Student: The target is bacterial D-alanine--poly(phosphoribitol) ligase subunit 2: MTTIHNQIRQYVDDNFLLGARDLQYGNSDSLLDLHILDSTGVLELILFLEQTWGIQVADTEMLPENLDSVDAIAAYVQRKQAIKTAA

The starting minibinder is: PSIEEIQEIIRRRRWEEWKLRKDEVREVYLRMMRFHRELKKERERKGPGKDKELDDDYNFDKKLLDFLKPAIEYVFDDDELKELYERFERDN

In silico complex, binder last:
């Protein structure tokens, strides 16, 4: 588990679960299916990612494969950071 | 507390906080609406049911926007909403 995974889980725990640590979820679980994330949470998540890692979430990248699990989000951030540093 | 009760508390708090961050919220919402329009165009071009991955993406995005709309309409006043939707139409 990377530092990015830990930051995302902490954000989810603090902002989508209000610190209710007895709610268990895996890094590959769909956050929308578990009702941990709703539509307004997706918008908030996008703001968090852009502010925290200095990336821009493109219109075409607002997809479940990028945003719907801790694993997906972390992989997405790593890809966006790799593009940024390769420039 | 149940996840539903937690989410209701979060939604009420989040809507008030968005009133303090209107510029940021507006820009992300406009991007989400633009993407939905592009997904809808592509789904119509290929034909519904012809590309399951595209259909799933379209349905995911539609669900997000349908649930976001009441929050946006709570956060922004009528003049701000008019401006937001006019900008969306200009950006096609």
């Amino acid at each position: 588990m990377t530092t990015i995974h830990n930051q995302i889980r902490q954000y989810v725990d603090d902002n989508f679960l209000l610190g209710a640590r007895d709610l268990q979820y895996g890094n590959s679980d769909s956050l929308l299916d578990l009702h941990i994330l709703d539509s307004t949470g997706v918008l908030e998540l996008i703001l968090f990612l852009e502010q925290t890692w200095g990336i821009q979430v493109a219109d075409t990248e607002m997809l479940p494969e990028n945003l719907d699990s801790v694993d997906a989000i972390a992989a997405y951030v790593q890809r966006k950071q790799a593009i940024k540093t390769a420039a | 507390p149940s996840i539903e009760e937690i989410q209701e508390i979060i939604r009420r708090r989040r809507w008030e906080e968005w009133k303090l961050r209107k510029d940021e919220v507006r820009e992300v919402y406009l991007r989400m609406m633009r993407f939905h329009r592009e997904l809808k165009k592509e789904r119509e071009r290929k034909g519904p049911g012809k590309d399951k991955e595209l259909d799933d993406d379209y349905n995911f995005d539609k669900k997000l926007l349908d649930f976001l709309k009441p929050a946006i309409e709570y956060v922004f006043d009528d003049d701000e909403l008019k401006e937001l939707y006019e900008r969306f139409e200009r950006d096609n």

All structures, and all verdicts on whether a mutation strengthens, weakens or preserves binding, are computed rather than measured.

The first variant puts leucine in place of the binder's Arg14 and tyrosine in place of its Phe60. Arg14, in helix 1, contacts target Phe16, hydrogen-bonds to Thr40 and salt-bridges Asp38. Phe60, in helix 2, touches target Leu32, Leu63 and Pro64. Better, worse or a tie?

Tutor: Better, by prediction, so this becomes the parent for further mutations. Leu14 rests against target Thr40 and Glu44, Tyr60 keeps target Leu32 and Pro64, and binder Trp15 gains a hydrogen bond to target Thr40. Nonpolar packing may compensate for the lost salt bridge, though neither mutation can be credited alone.

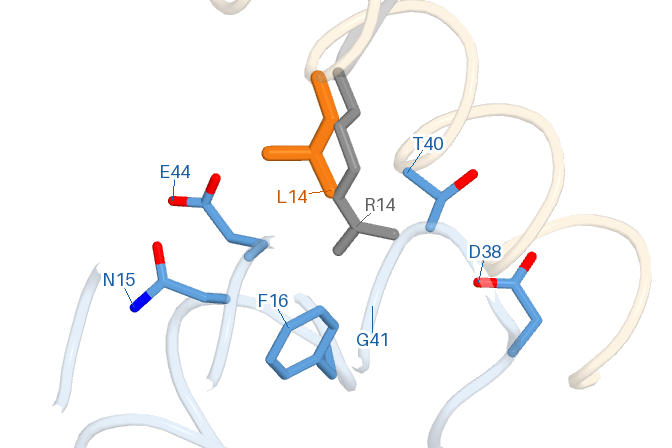
Leucine (orange) in place of Arg14 (gray), with target Phe16, Asp38, Thr40 and Glu44 (blue). Only one of the repeated predictions is pictured each time, with dashes for its possible hydrogen bonds; the text goes by what most predictions agree on, which may be fewer bonds.

Student: What's the binding outcome of serine in place of Leu14 and lysine in place of Asp57? Leu14 touches target Thr40 and Glu44, while Asp57, in helix 2, meets target Leu63 near the similarly charged Glu65.

Tutor: A large predicted reduction, with no reliable placement of the binder. Serine may be too small and polar to replace leucine's packing.

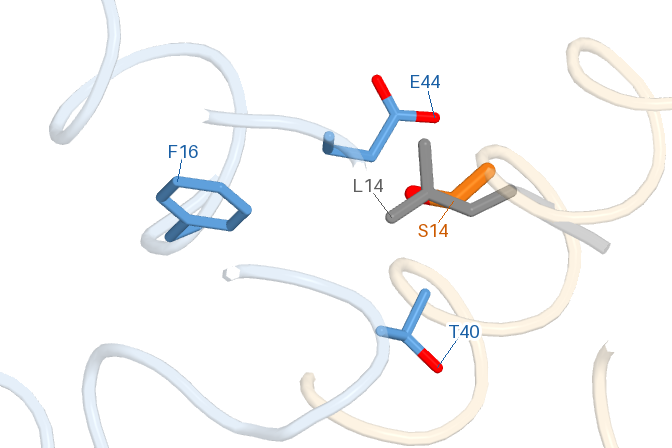
Serine in place of Leu14, with target Phe16, Thr40 and Glu44.

Student: In helix 1, Trp18 covers target Thr40 and Leu43 and hydrogen-bonds to Glu44, while Met32 touches target Leu43 and Met62. Does threonine in place of each undermine what the parent does well?

Tutor: Yes, severely, in the prediction, which finds no convincing complex. Two short side chains probably leave the hydrophobic surface around target Leu43 poorly covered.

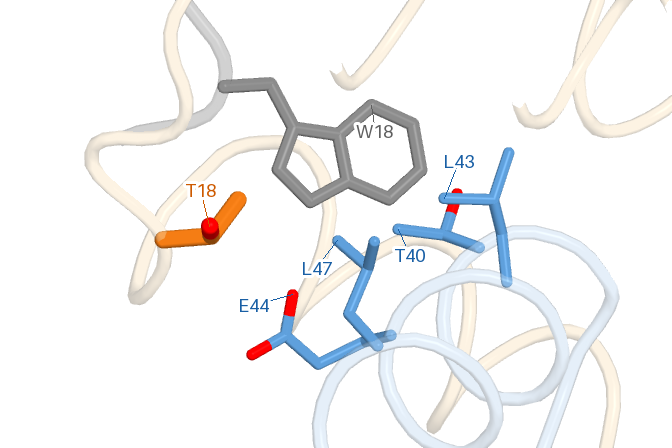
Threonine in place of Trp18, overlaid on the parent's pose, with target Thr40, Leu43 and Glu44.

Student: Is it beneficial to have arginine in place of Gln7 and isoleucine in place of Leu64? Gln7 hydrogen-bonds to the target backbone at Phe16 and Ile36, and Leu64, in helix 2, contacts target Ser39 and Val42.

Tutor: No, it is predicted to be inconsequential, so the parent stays. Arg7 bonds to the backbone of target His35 and pairs with Asp38, while Ile64 keeps leucine's partners. One set of polar contacts seems to substitute for another.

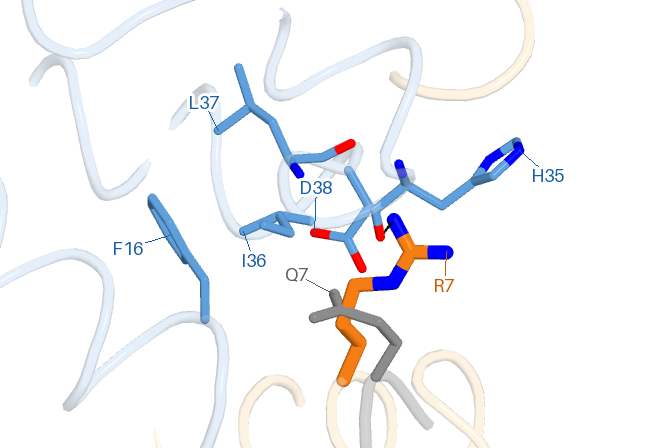
Arginine in place of Gln7, with target Phe16, His35, Ile36 and Asp38.

Student: How does affinity change with methionine in place of Trp15 and isoleucine in place of Leu81? Trp15 hydrogen-bonds to target Thr40, while Leu81, in helix 3, has no consistent target contact.

Tutor: Predicted affinity falls sharply, and the binding mode becomes uncertain. Methionine lacks tryptophan's ring NH donor, which may matter, although Ile81 could also disturb the binder's fold.

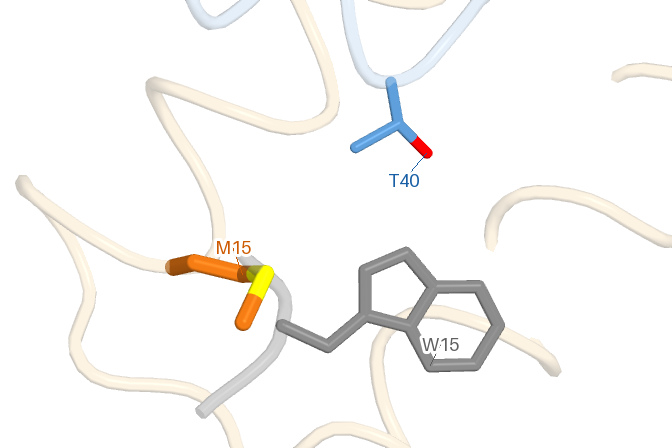
Methionine in place of Trp15, overlaid on the parent's pose, with target Thr40.

Student: Take leucine in place of Ile10, which touches target Phe16 and Leu18, and lysine in place of Leu68, which touches target Ser39 and Leu43. Better, worse or a tie?

Tutor: Far worse, as modelled, with no dependable pose. Burying a charge beside target Leu43 is a plausible cost, and the altered branching at binder position 10 may add to it.

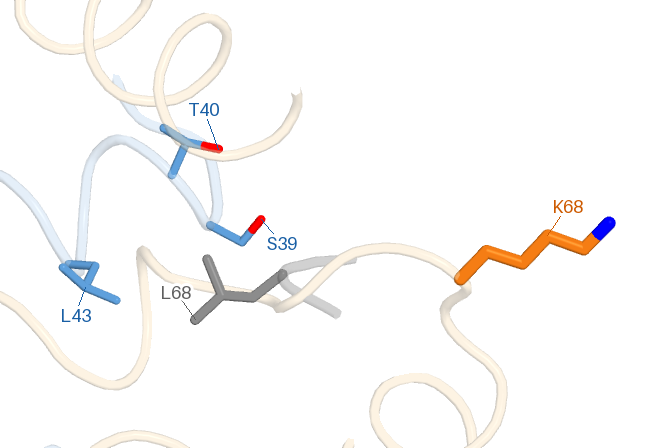
Lysine in place of Leu68, overlaid on the parent's pose, with target Ser39, Thr40 and Leu43.

Student: What comes of tryptophan in place of Ile6 and lysine in place of Arg31? Ile6 lies against target Leu17 and Leu18. Arg31 salt-bridges target Glu50, bonds to the Val57 backbone and contacts Asp59 and Met62.

Tutor: A large reduction in predicted binding, leaving the arrangement unresolved. Lysine keeps the charge but may not reproduce arginine's network of bonds, and tryptophan may crowd its site.

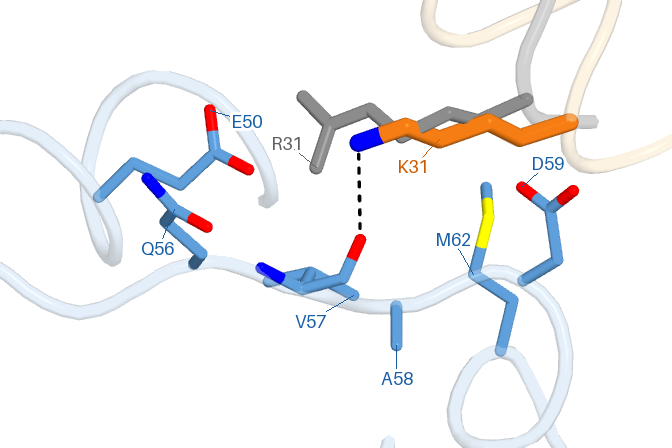
Lysine in place of Arg31, with target Glu50, Val57, Asp59 and Met62.

Student: Do valine in place of Ile3 and asparagine in place of Leu14 undermine the parent? Ile3 touches target Leu23 and His35, and Leu14 touches target Thr40 and Glu44.

Tutor: Yes, predicted binding weakens. Val3 only grazes target His35, Asn14 only grazes target Phe16 and Glu44, and binder Trp15 loses its hydrogen bond. Both mutations remove nonpolar surface, which probably loosens this end of helix 1 from the target.

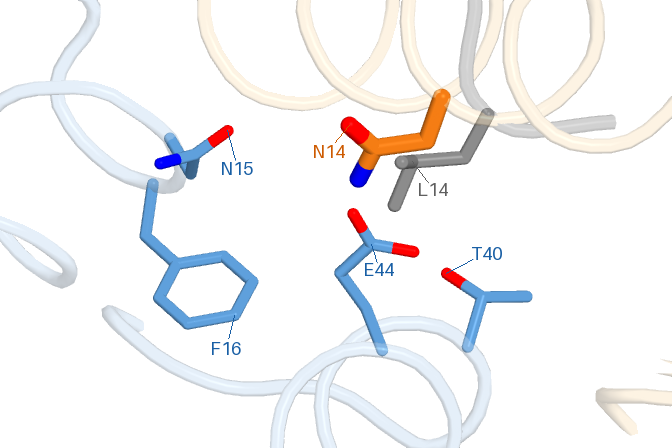
Asparagine in place of Leu14, with target Phe16, Thr40 and Glu44.

Student: Is leucine in place of both Tyr29 and Asp61 beneficial? Tyr29, in helix 1, just brushes target Leu43, and Asp61, in helix 2, just brushes target Met62.

Tutor: Yes, the predicted benefit is large, and this becomes the parent. Leu29 has no stable target contact, and Leu61 lightly touches target Met62 and Leu63. Binder Gln7 gains a backbone partner in target His35 and loses Phe16. These contacts hardly explain the gain. Removing a charge near a hydrophobic patch, or improving the binder's own packing, might.

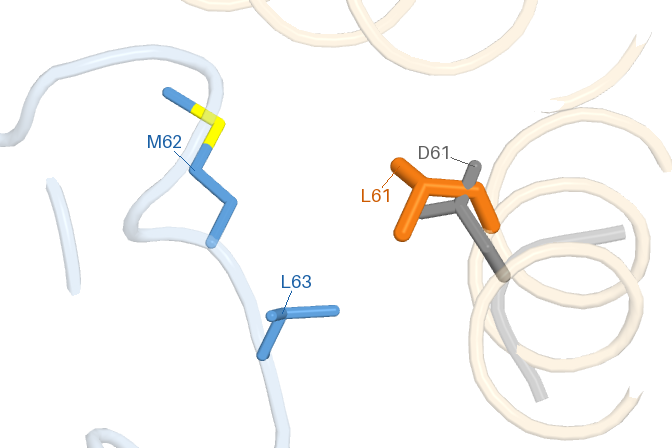
Leucine in place of Asp61, with target Met62 and Leu63.

Student: How does affinity respond to tryptophan in place of Ile3, now touching target His35, and valine in place of Met32, touching target Leu43 and Met62?

Tutor: It is expected to drop steeply. Trp3 reaches target Leu17 and Leu23, while Val32 keeps only target Met62. Binder Ile6, Ile9 and Val25 each lose contact with a target leucine, suggesting that helix 1 sits less snugly.

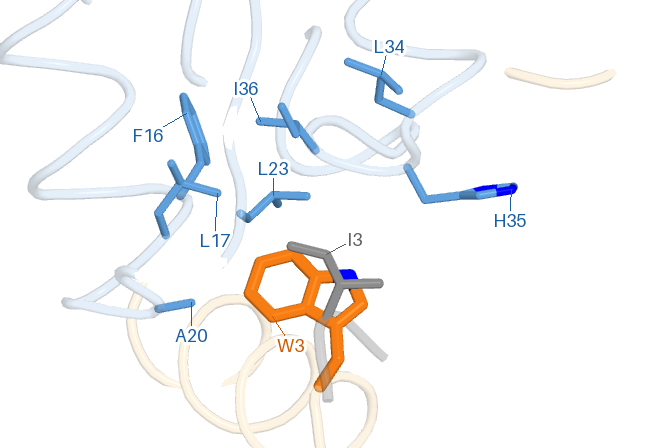
Tryptophan in place of Ile3, with target Leu17, Leu23 and His35.

Student: Consider phenylalanine in place of Leu14, beside target Thr40 and Glu44, with isoleucine in place of Leu64, beside target Ser39 and Val42. Better, worse or a tie?

Tutor: Far worse, by prediction. Both positions keep their partners and Phe14 adds target Phe16, while binder Ile6 loses target Leu17. Those small differences don't account for so large a fall.

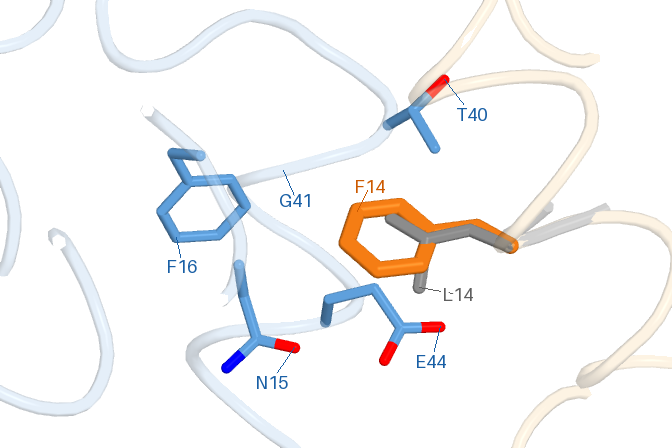
Phenylalanine in place of Leu14, with target Phe16, Thr40 and Glu44.

Student: What's the outcome of methionine in place of Arg21 and arginine in place of Phe35? Arg21 salt-bridges target Glu44 and touches Leu47. Phe35, farther along helix 1, covers target Asp59, Thr60 and Leu63.

Tutor: A large reduction in computed binding, without a trustworthy complex. Methionine cannot form the salt bridge, and arginine probably replaces the aromatic packing poorly, even with target Asp59 nearby.

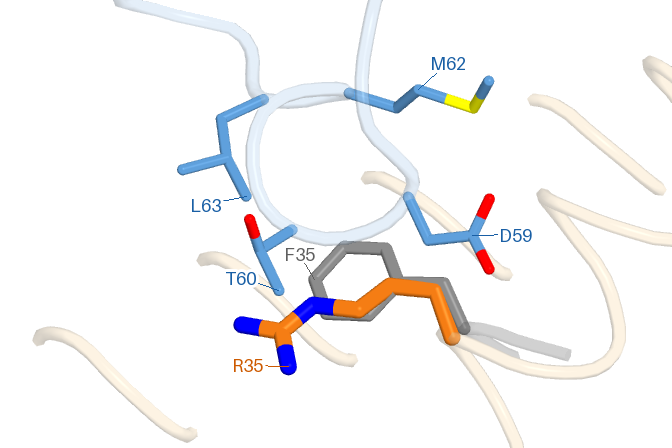
Arginine in place of Phe35, with target Asp59, Thr60 and Leu63.

Student: Do methionine in place of Pro1 and glycine in place of Phe67 undermine the parent? Pro1 has no lasting target contact, while Phe67, in helix 2, leans on target Asp38 and Ser39.

Tutor: Yes, heavily, according to the prediction, and no clear pose emerges. Glycine is the likelier cause, since it removes the ring and tends to destabilize helices, but its effect isn't isolated.

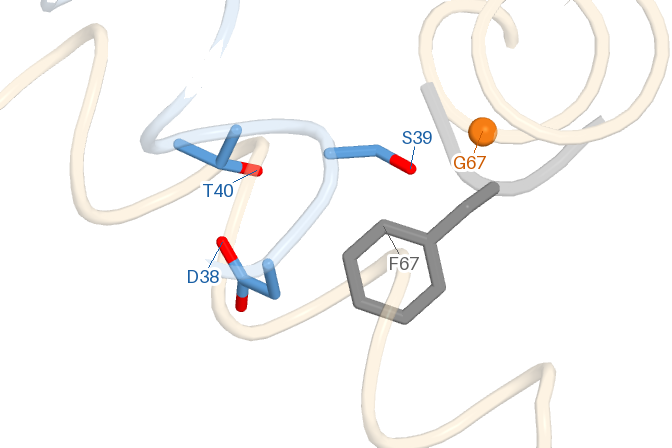
Glycine in place of Phe67, overlaid on the parent's pose, with target Asp38 and Ser39.

Student: Is there a benefit from valine in place of Phe35 and glutamate in place of Lys63? Phe35 covers target Asp59, Thr60 and Leu63, while Lys63 skims target Ser39.

Tutor: No, the pair is predicted to be very detrimental, and the binder cannot be placed with confidence. Valine probably lacks the ring's reach, and glutamate adds negative charge facing an already acidic target.

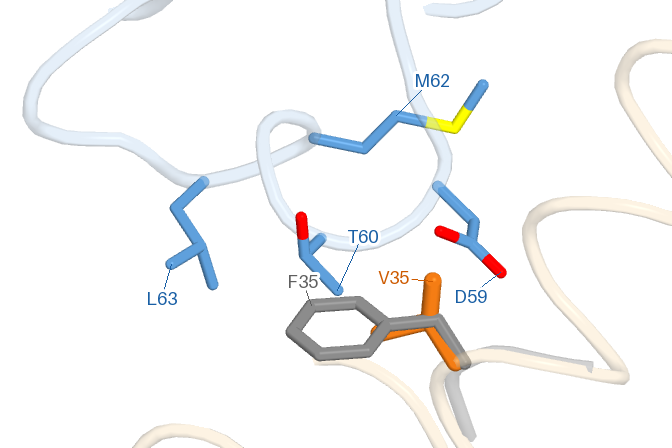
Valine in place of Phe35, overlaid on the parent's pose, with target Asp59, Thr60 and Leu63.

Student: How does affinity change with arginine in place of Ile6, against target Leu17 and Leu18, and lysine in place of Asp57, against target Leu63?

Tutor: It is predicted to rise, making this the parent. Both keep their partners, presumably through their long carbon chains. Binder Leu14 gains target Phe16, binder Trp18 gains target Leu47, and binder Arg34 salt-bridges target Asp59, although binder Val25 and Tyr60 lose some packing. Added positive charge may suit the acidic target. Since lysine is tolerated here, serine looks the likelier problem in the earlier Ser14 and Lys57 variant.

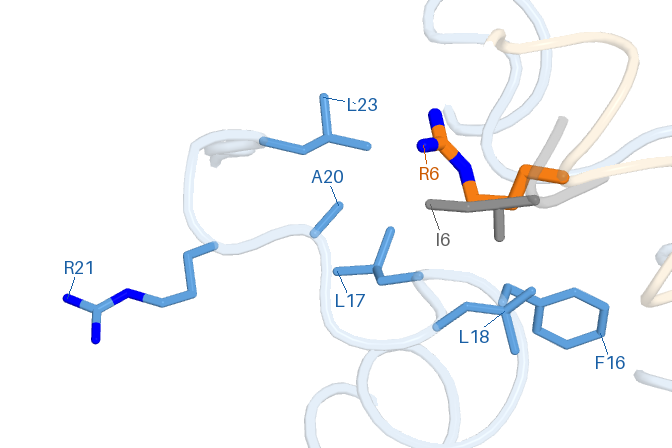
Arginine in place of Ile6, with target Leu17 and Leu18.

Student: Take tyrosine in place of Arg11 and lysine in place of Trp18. Arg11 salt-bridges target Asp38 and touches Thr40, while Trp18 spans target Thr40, Leu43, Glu44 and Leu47. Better, worse or a tie?

Tutor: Far worse, as computed. Tyr11 finds no steady partner, and Lys18 hydrogen-bonds to target Asn15 instead. Losing both a salt bridge and broad ring packing probably explains it.

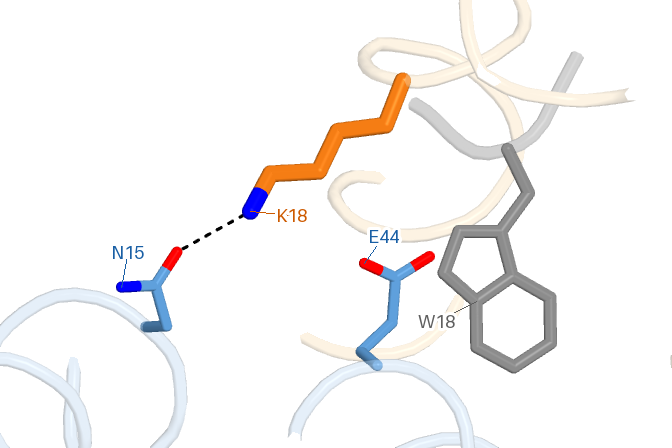
Lysine in place of Trp18, with the parent overlaid on the new pose, beside target Asn15 and Glu44.

Student: What results from lysine in place of Leu14, now against target Phe16, Thr40 and Glu44, and phenylalanine in place of Met32, now against target Met62?

Tutor: A predicted reduction in binding. Phe32 adds target Leu43 and Ile46, but Lys14 trades target Phe16 for a hydrogen bond to Asn15. Binder Arg6 loses its packing, and binder Arg13 its bond to the backbone of target Asn15. Losses early in helix 1 may outweigh the gains farther along.

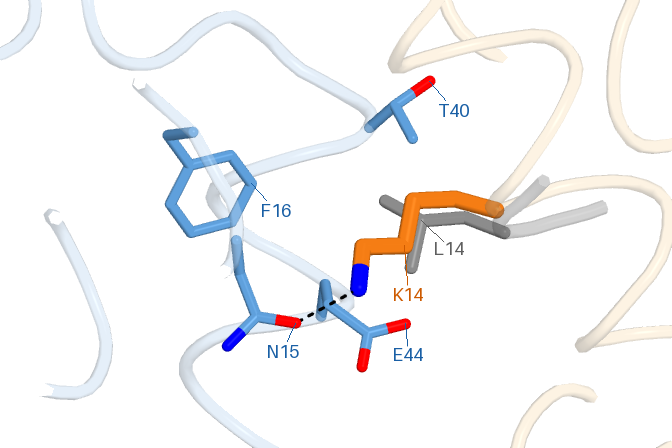
Lysine in place of Leu14, with target Asn15, Phe16, Thr40 and Glu44.

Student: Do phenylalanine in place of Leu14 and tyrosine in place of Phe35 undermine the parent? Leu14 meets target Phe16, Thr40 and Glu44, and Phe35 meets target Asp59, Thr60 and Leu63.

Tutor: No, predicted binding keeps pace, and the parent stays. Both keep their partners, and Phe14 adds target Asn15. Tyrosine apparently preserves the ring's packing. Phe14 also appears in a much poorer variant, so its effect may depend on the surrounding sequence.

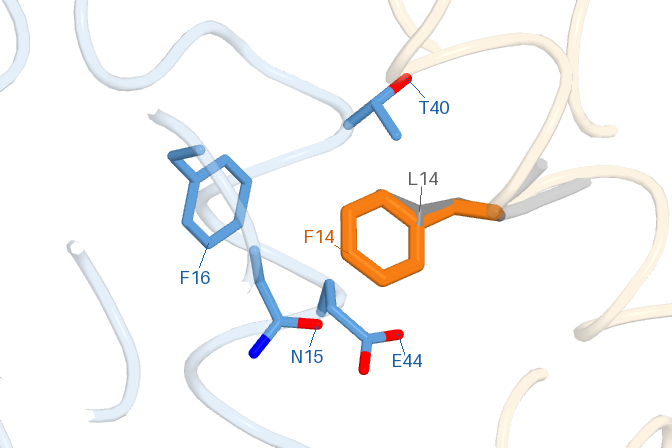
Phenylalanine in place of Leu14, with target Asn15, Phe16, Thr40 and Glu44.

Student: Which design is best overall?

Tutor: The one carrying Arg6, Leu14, Leu29, Lys57, Tyr60 and Leu61. It has a confidently modelled interface and is predicted to bind far better than the start: PSIEERQEIIRRRLWEEWKLRKDEVREVLLRMMRFHRELKKERERKGPGKDKELDDKYNYLKKLLDFLKPAIEYVFDDDELKELYERFERDN

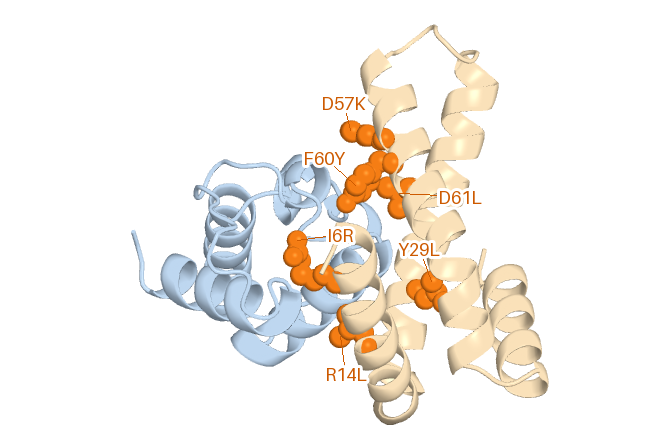
The final complex, with the target pale blue, the binder pale orange and side chains that differ from the start as orange spheres.

Student: What does this target want from a binder?

Tutor: The predictions favor hydrophobic packing bordered by positive charge, though paired mutations leave individual roles inferred. Helix 1 supplies Ile10 and Leu14 against target Phe16, the broad Trp18 ring over target Thr40, Leu43 and Leu47, Met32 against target Met62, and an aromatic at position 35 beside target Leu63. Binder Trp15 hydrogen-bonds to target Thr40, and binder Arg11, Arg21, Arg31 and Arg34 pair with target Asp38, Glu44, Glu50 and Asp59, respectively. Helix 2 adds packing through Tyr60, Leu64 and Leu68.

Leucines at binder positions 29 and 61 are favored together, as are long basic side chains at 6 and 57. The predictions disfavor variants that shrink the aromatics at 15, 18, 35 or 67, shorten Met32, put a polar or charged residue at 14 or lysine at 68, or give up the arginines at 11, 21 or 31.